# Nanobody substitutions against a cyclophilin-like domain

The target is a cyclophilin-like domain-containing protein from Coriobacteriia.

Target sequence: MTTIKLVFGNTEVFAQPNDSQTAKAFAEKLPVTIPVGGTGIDFCGRMPFALPYDEADVHSGWVNGDVNYNPHGGWFAVLYGDEEHSGRYGDQVVMGRIEGSELAKVQSLDGDFDLRIELA

Starting nanobody, numbered sequentially along the chain: DVQLVESGGGLVQPGGSLRLSCAASGFTSSIRAMGWFRQAPGKEREFIGAILRISYFTFYAVSEWGRFTISRDNSKNTLYLQMNSLRPEDTAVYYCAAITRGGIIFTDNYDYWGQGTLVTVSS

Modelled complex:
Amino acid sequence: MTTIKLVFGNTEVFAQPNDSQTAKAFAEKLPVTIPVGGTGIDFCGRMPFALPYDEADVHSGWVNGDVNYNPHGGWFAVLYGDEEHSGRYGDQVVMGRIEGSELAKVQSLDGDFDLRIELA
Amino acid sequence: DVQLVESGGGLVQPGGSLRLSCAASGFTSSIRAMGWFRQAPGKEREFIGAILRISYFTFYAVSEWGRFTISRDNSKNTLYLQMNSLRPEDTAVYYCAAITRGGIIFTDNYDYWGQGTLVTVSS
Repeated sequence: MTTIKLVFGNTEVFAQPNDSQTAKAFAEKLPVTIPVGGTGIDFCGRMPFALPYDEADVHSGWVNGDVNYNPHGGWFAVLYGDEEHSGRYGDQVVMGRIEGSELAKVQSLDGDFDLRIELA
Repeated sequence: DVQLVESGGGLVQPGGSLRLSCAASGFTSSIRAMGWFRQAPGKEREFIGAILRISYFTFYAVSEWGRFTISRDNSKNTLYLQMNSLRPEDTAVYYCAAITRGGIIFTDNYDYWGQGTLVTVSS
């Protein structure tokens, strides 16, 4: 089973990629470092490469824990908050999800990171 | 309450530069992020970029890569947009905006907005 490790400074967070072509293509690009800023509801930054995606997978909203690609805007995001009000935000393609016990780690982080992402 | 006032707009020739300012006042400590948007005639409002208040981490729209720079002056609660290599298609009303609650940085769901400043790039 493939596991992705997200390294926020000294904090390691584990996520499970899904079976989408987007998630598979993303995994083939690892390891990668993405500068991300903490916004209070996510850590987001510029996705450094274009990934393939199905338009049918592009949707509005998220579940806290989603690791997403925004293909039209070119963003990478780790979503950890405000899922109940997320429905007005489109351009989401889910690549994976943070393991349930790990979500609290992300929610406790503050600041910005050069987020290292690698196969675990 | 937060108030935002843009300035620095005007007429500029193609290839020129312009620096926009956005002065923030009121409960500025509640600001989490500030952003720049623009709206050209007949077009939807477009995200340019944003900066986080505390960390100064910046976000830029792909279309503006390399020509526009966002910065802040800590002592003045002022946000800047430096625009270089201006083109006629950059003609728009430019808006400053601020988030004080949770929200996605690159969408126009910001809580507070300035009145806008017009930039015209002459032909």

All structures and binding effects described here are computed, not measured.

## 1. S55I + F57Y

S55I + F57Y is predicted to weaken binding greatly, so the starting nanobody remains the template, the best design so far. In the binder's CDR2, S55 hydrogen-bonds to target D112, while F57 rests against target P35, V36, G37 and D112. Isoleucine cannot supply that hydrogen bond, and tyrosine adds a hydroxyl to the ring. Either could be costly, but the candidate cannot be placed reliably on the target.

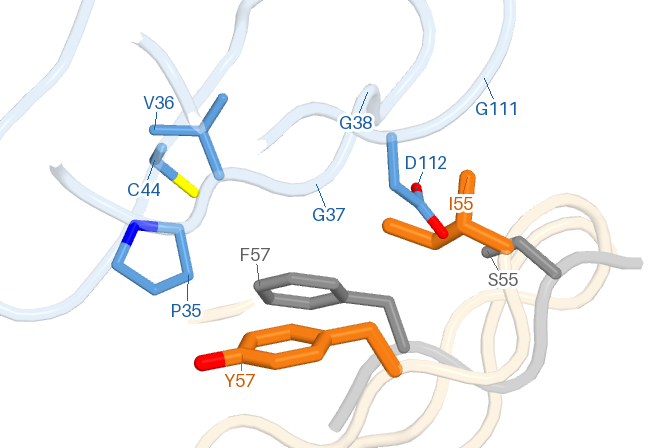
S55I + F57Y overlaid on the template's pose, with old side chains gray, new ones orange, and target residues including P35, G37 and D112 blue. Only one of the repeated predictions is pictured each time, with dashes for its possible hydrogen bonds; the discussion ignores those that don't recur across predictions.

## 2. L52Q

With L52Q, computed binding goes down sharply. L52 in CDR2 lies against target G37, where the absence of a side chain leaves backbone accessible. The glutamine's contacts are uncertain, but a polar amide probably covers this surface less well than leucine.

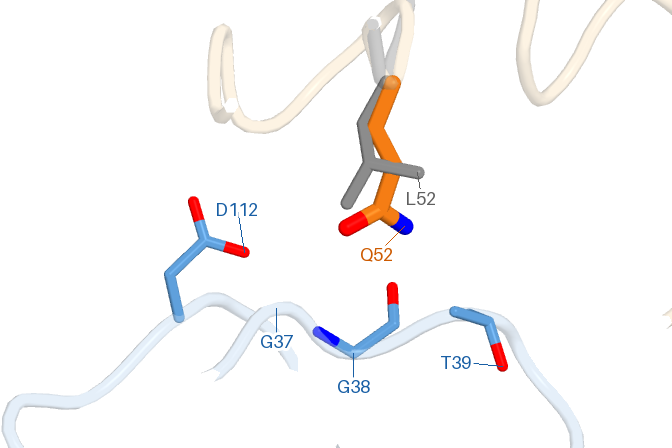
L52Q overlaid on the template's pose near target G37, G38 and T39.

## 3. R53T + I104R

R53T + I104R outperforms the template in silico and replaces it. Binder position 53, in CDR2, makes no persistent contact before or after. In CDR3, I104 touches target I41, W62 and Y89. Arginine keeps these partners and reaches further into the target, touching L79, forming a salt bridge with D42 and hydrogen-bonding to N70. Its aliphatic stem and charged tip plausibly explain the gain, although R53T may contribute.

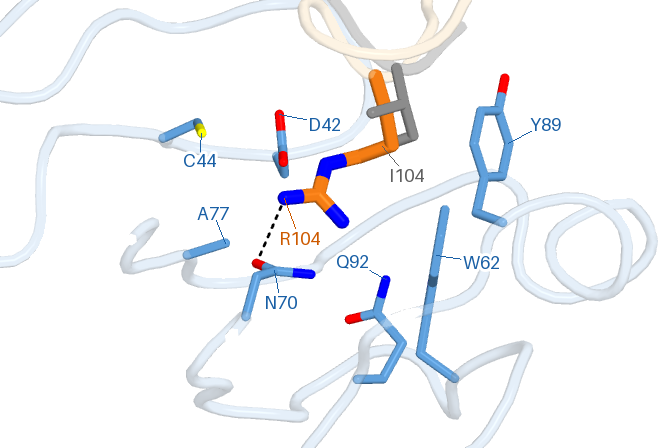
I104R among target D42, W62, N70 and Y89.

## 4. F106L

F106L is computed to be strongly unfavorable and is discarded. In the template, this CDR3 ring contacts target C44, N70 and W75, whereas the candidate has no dependable binding geometry. Leucine is also hydrophobic, so the site appears to need phenylalanine's size or flat aromatic face.

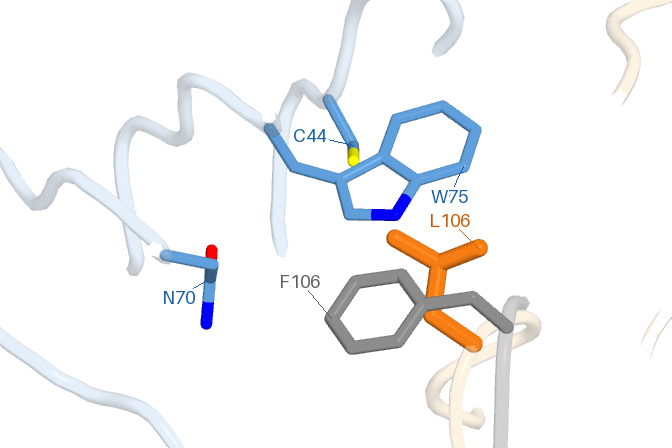
F106L overlaid on the template's pose beside target C44, N70 and W75.

## 5. F57L

Computed binding falls steeply with F57L, and the template stays. Binder F57 spans target P35 to G37, along a strand, and also reaches D112. Leucine may be too small to cover that stretch, though its placement is unresolved.

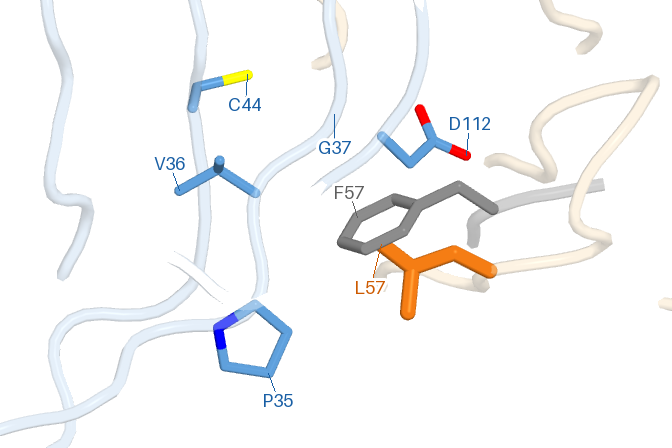
F57L beside target P35, V36, G37 and D112.

## 6. R32N + F59M

R32N + F59M underperforms in silico by a wide margin. R32 in CDR1 only grazes target T39 and G40, while F59 in CDR2 sits against target C44 and W75. Trading a rigid ring for flexible methionine could loosen that packing, but the new contacts are uncertain and the two effects cannot be separated.

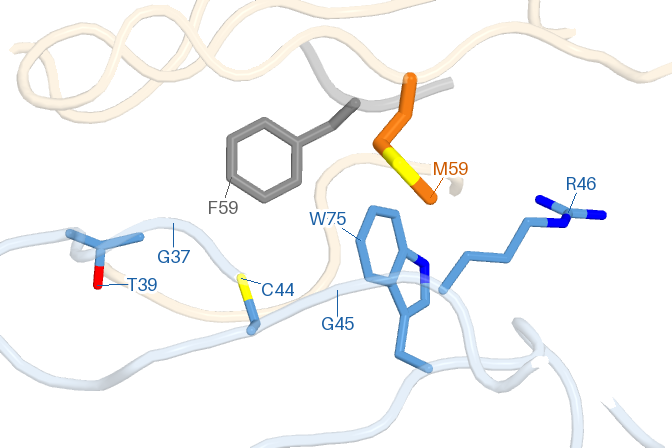
F59M near target G37, C44 and W75.

## 7. S55R + R104M

A large drop in computed binding follows S55R + R104M, and no reliable complex emerges. Methionine cannot reproduce binder R104's polar bonds to target D42 and N70. Meanwhile, arginine may crowd the spot where the binder's small S55 now lightly touches target D112. Either substitution could be responsible.

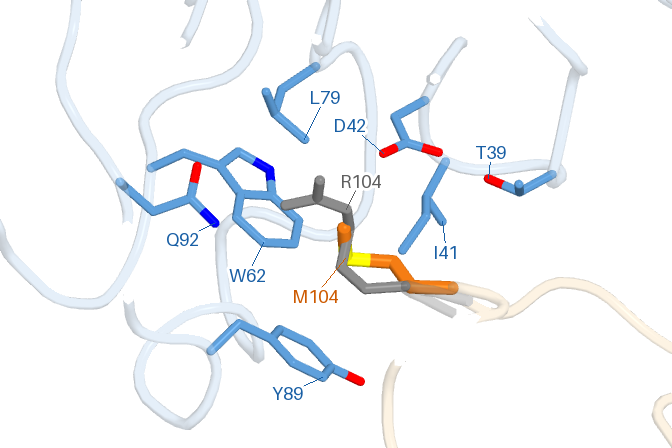
R104M among target I41, D42, W62 and Y89.

## 8. R32F + R104S

R32F + R104S is predicted to weaken binding severely and is set aside. Serine is probably too short to reach target I41, W62 and Y89 as binder R104 does, and it cannot form the salt bridge. Phenylalanine also puts a bulky ring at the interface's edge, near target T39. Without a trustworthy pose, the cause remains open.

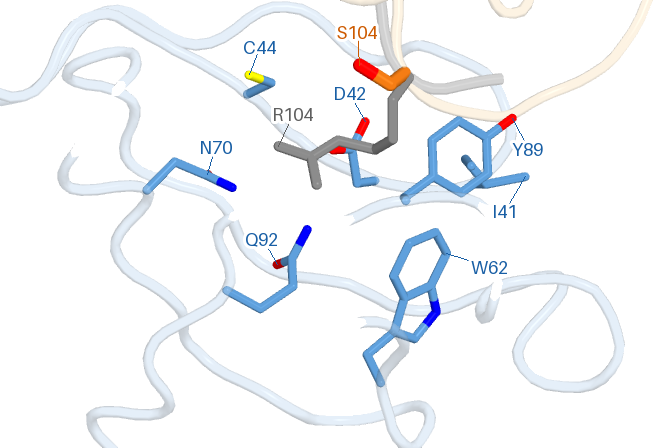
R104S overlaid on the template's pose near target D42, W62 and Y89.

## 9. S55M + F59P

S55M + F59P is computed to be highly unfavorable, leaving the binder's position uncertain. The binder loses both the hydroxyl near target D112 and the ring against target C44 and W75. Proline also restricts the backbone and might distort CDR2.

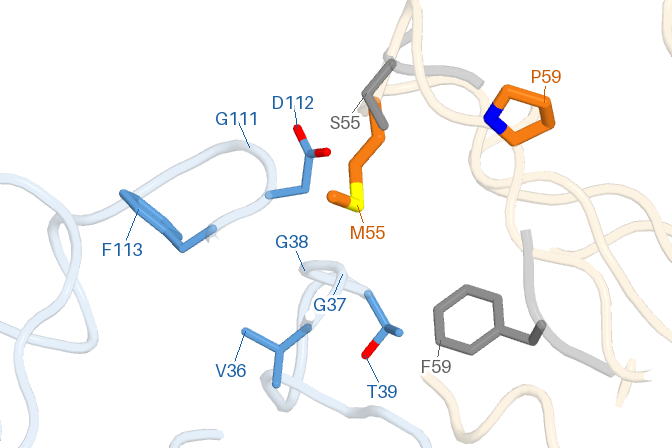
S55M + F59P overlaid on the template's pose near target G37, T39 and D112.

## 10. R32N + T107I

With R32N + T107I, computed binding goes down heavily. T107 in CDR3 leans on target Y89, and isoleucine replaces its hydroxyl with a larger nonpolar group. Asparagine shortens and neutralizes the binder side chain near target T39 and G40. The new contacts are unresolved, and although R32N also appears in candidate 6, neither pairing isolates it.

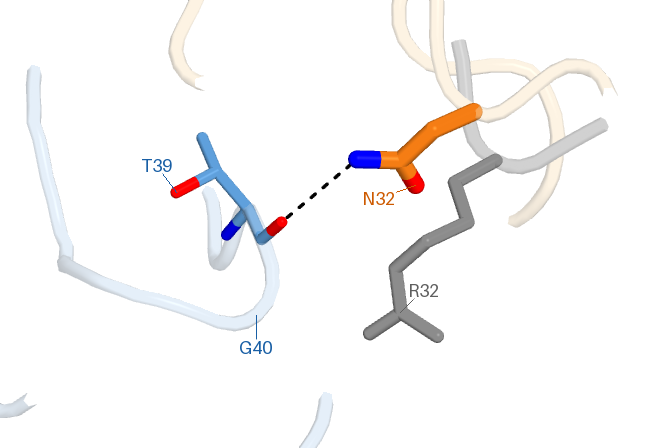
R32N beside target T39 and G40.

## 11. R32K + R104L

R32K + R104L is predicted to strengthen binding and becomes the template. Binder K32 has no lasting target contact. Binder L104 keeps target W62 and Y89 but gives up I41, L79 and the polar bonds to D42 and N70, and binder F106 loses target C44.

These losses do not explain the gain. Leucine may suit the two aromatic residues while avoiding the cost of burying a charge, or K32 may help indirectly. Either way, the salt bridge is dispensable in this candidate.

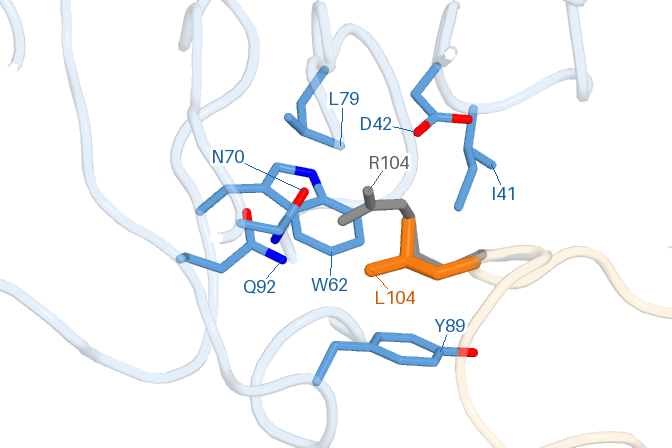
R104L among target D42, W62, N70 and Y89.

## 12. F57Y + F59D

F57Y + F59D greatly underperforms the new template in silico. Binder F59 covers target G37, C44 and W75, a largely nonpolar patch likely to suit a charged aspartate poorly. However, the ring against target P35 to G37 changes too, and the candidate finds no convincing pose.

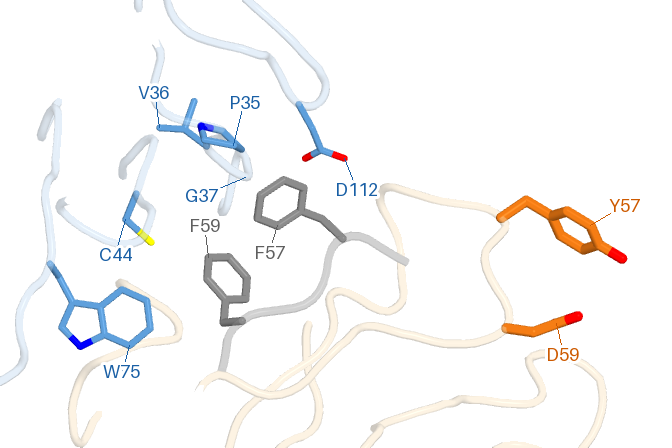
F57Y + F59D overlaid on the template's pose near target P35, G37, C44 and W75.

## 13. F57Y

On its own, F57Y sends computed binding far down. It adds only a hydroxyl to the ring lying against target P35, V36, G37 and D112. The tyrosine's placement is uncertain, but the site may lack room or a hydrogen-bond partner for that group. This substitution could by itself account for the losses in candidates 1 and 12.

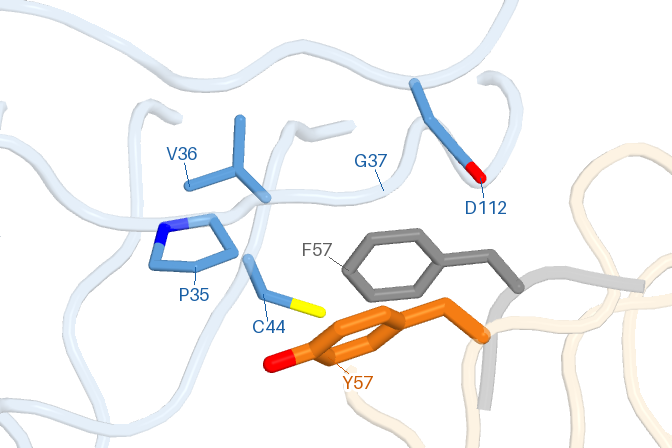
F57Y beside target P35, V36, G37 and D112.

## 14. F57Y + F106V

F57Y + F106V is computed to be very unfavorable, with no well-defined complex. Valine removes the binder ring that meets target W75. Since F57Y is already damaging alone, this candidate says little about valine itself.

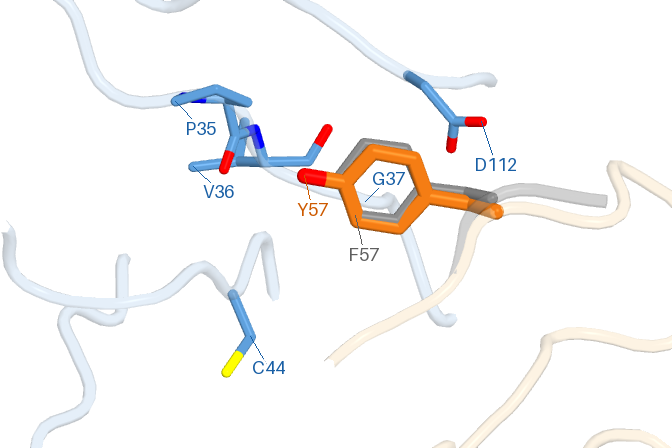
F57Y near target P35, G37, C44 and D112.

## 15. G102I

G102I is predicted to weaken binding, though less drastically, and is not kept. G102 in CDR3 just brushes target Y89. Isoleucine gains a contact with target I41, but binder N109 loses its contact with target Y89. Replacing flexible glycine with a branched residue may shift the loop at a net cost.

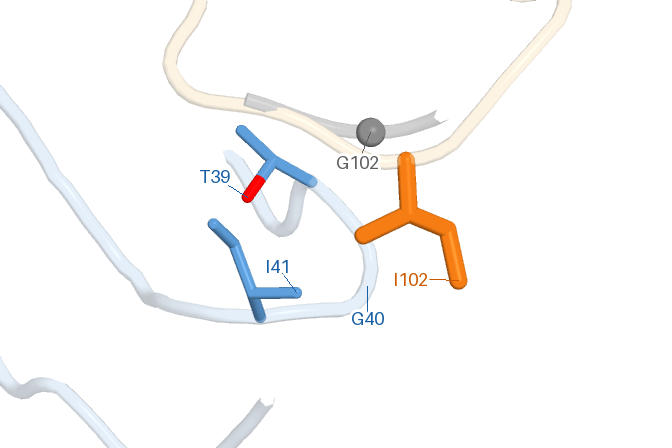
G102I beside target T39, G40 and I41.

## 16. N109L

Computed binding goes up with N109L, which is carried forward. N109 in CDR3 touches target Y89, and leucine extends this to target R88, plausibly by lying against both the aromatic ring and arginine's aliphatic stem. Elsewhere, binder F106 regains target C44, while binder Y60 loses its backbone hydrogen bond to target R46.

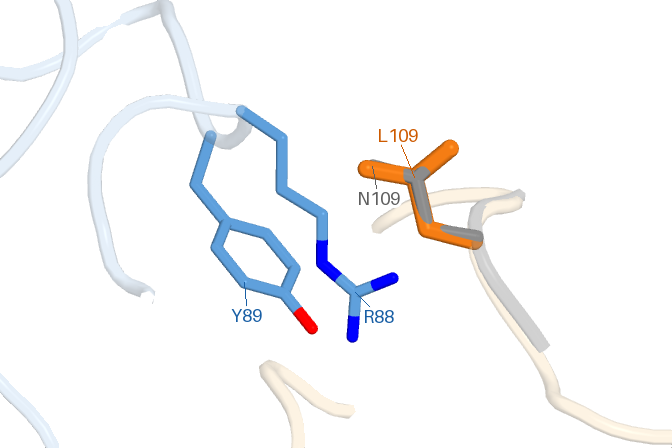
N109L beside target R88 and Y89.

## What the predictions favor

Candidate 16 is the best overall. It carries R32K + R53T + I104L + N109L relative to the starting nanobody, which it far outperforms in silico, and its interface is predicted with confidence.

Final sequence: DVQLVESGGGLVQPGGSLRLSCAASGFTSSIKAMGWFRQAPGKEREFIGAILTISYFTFYAVSEWGRFTISRDNSKNTLYLQMNSLRPEDTAVYYCAAITRGGLIFTDLYDYWGQGTLVTVSS

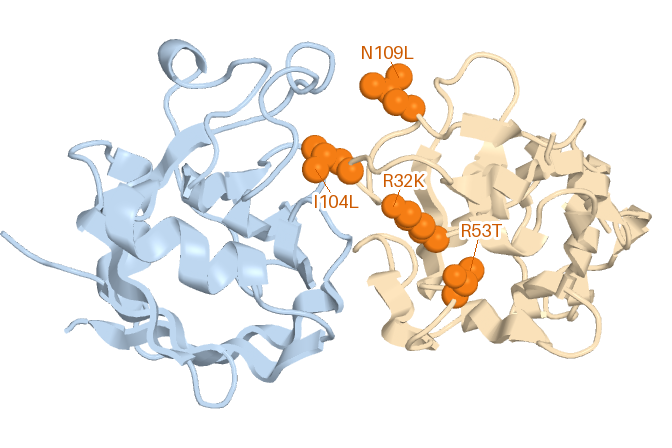
The whole final complex, with the target pale blue, the binder pale orange, and side chains that differ from the start as orange spheres.

The predictions favor a largely hydrophobic binder surface. Against the target's strands, they prefer phenylalanine at binder position 57 for target P35 to G37, phenylalanine at 106 for target C44, N70 and W75, and leucine at 52 for target G37. Single substitutions support each of these. Binder F59 on target C44 and W75, and S55 hydrogen-bonded to target D112, also look worth keeping, though the evidence comes from paired substitutions. Untested contacts complete the interface: binder F47 on target W75, binder V62 and W65 on target R46, and binder I105 on target T39.

Against the target loops bearing W62, R88 and Y89, the predictions favor leucine at binder positions 104 and 109, with T107 retained. Arginine is also accommodated at 104, though neither residue there is tested alone.

The predictions argue against shrinking the binder's interface rings, adding a hydroxyl at 57, introducing a polar amide at 52, or putting a bulky branched residue in place of G102.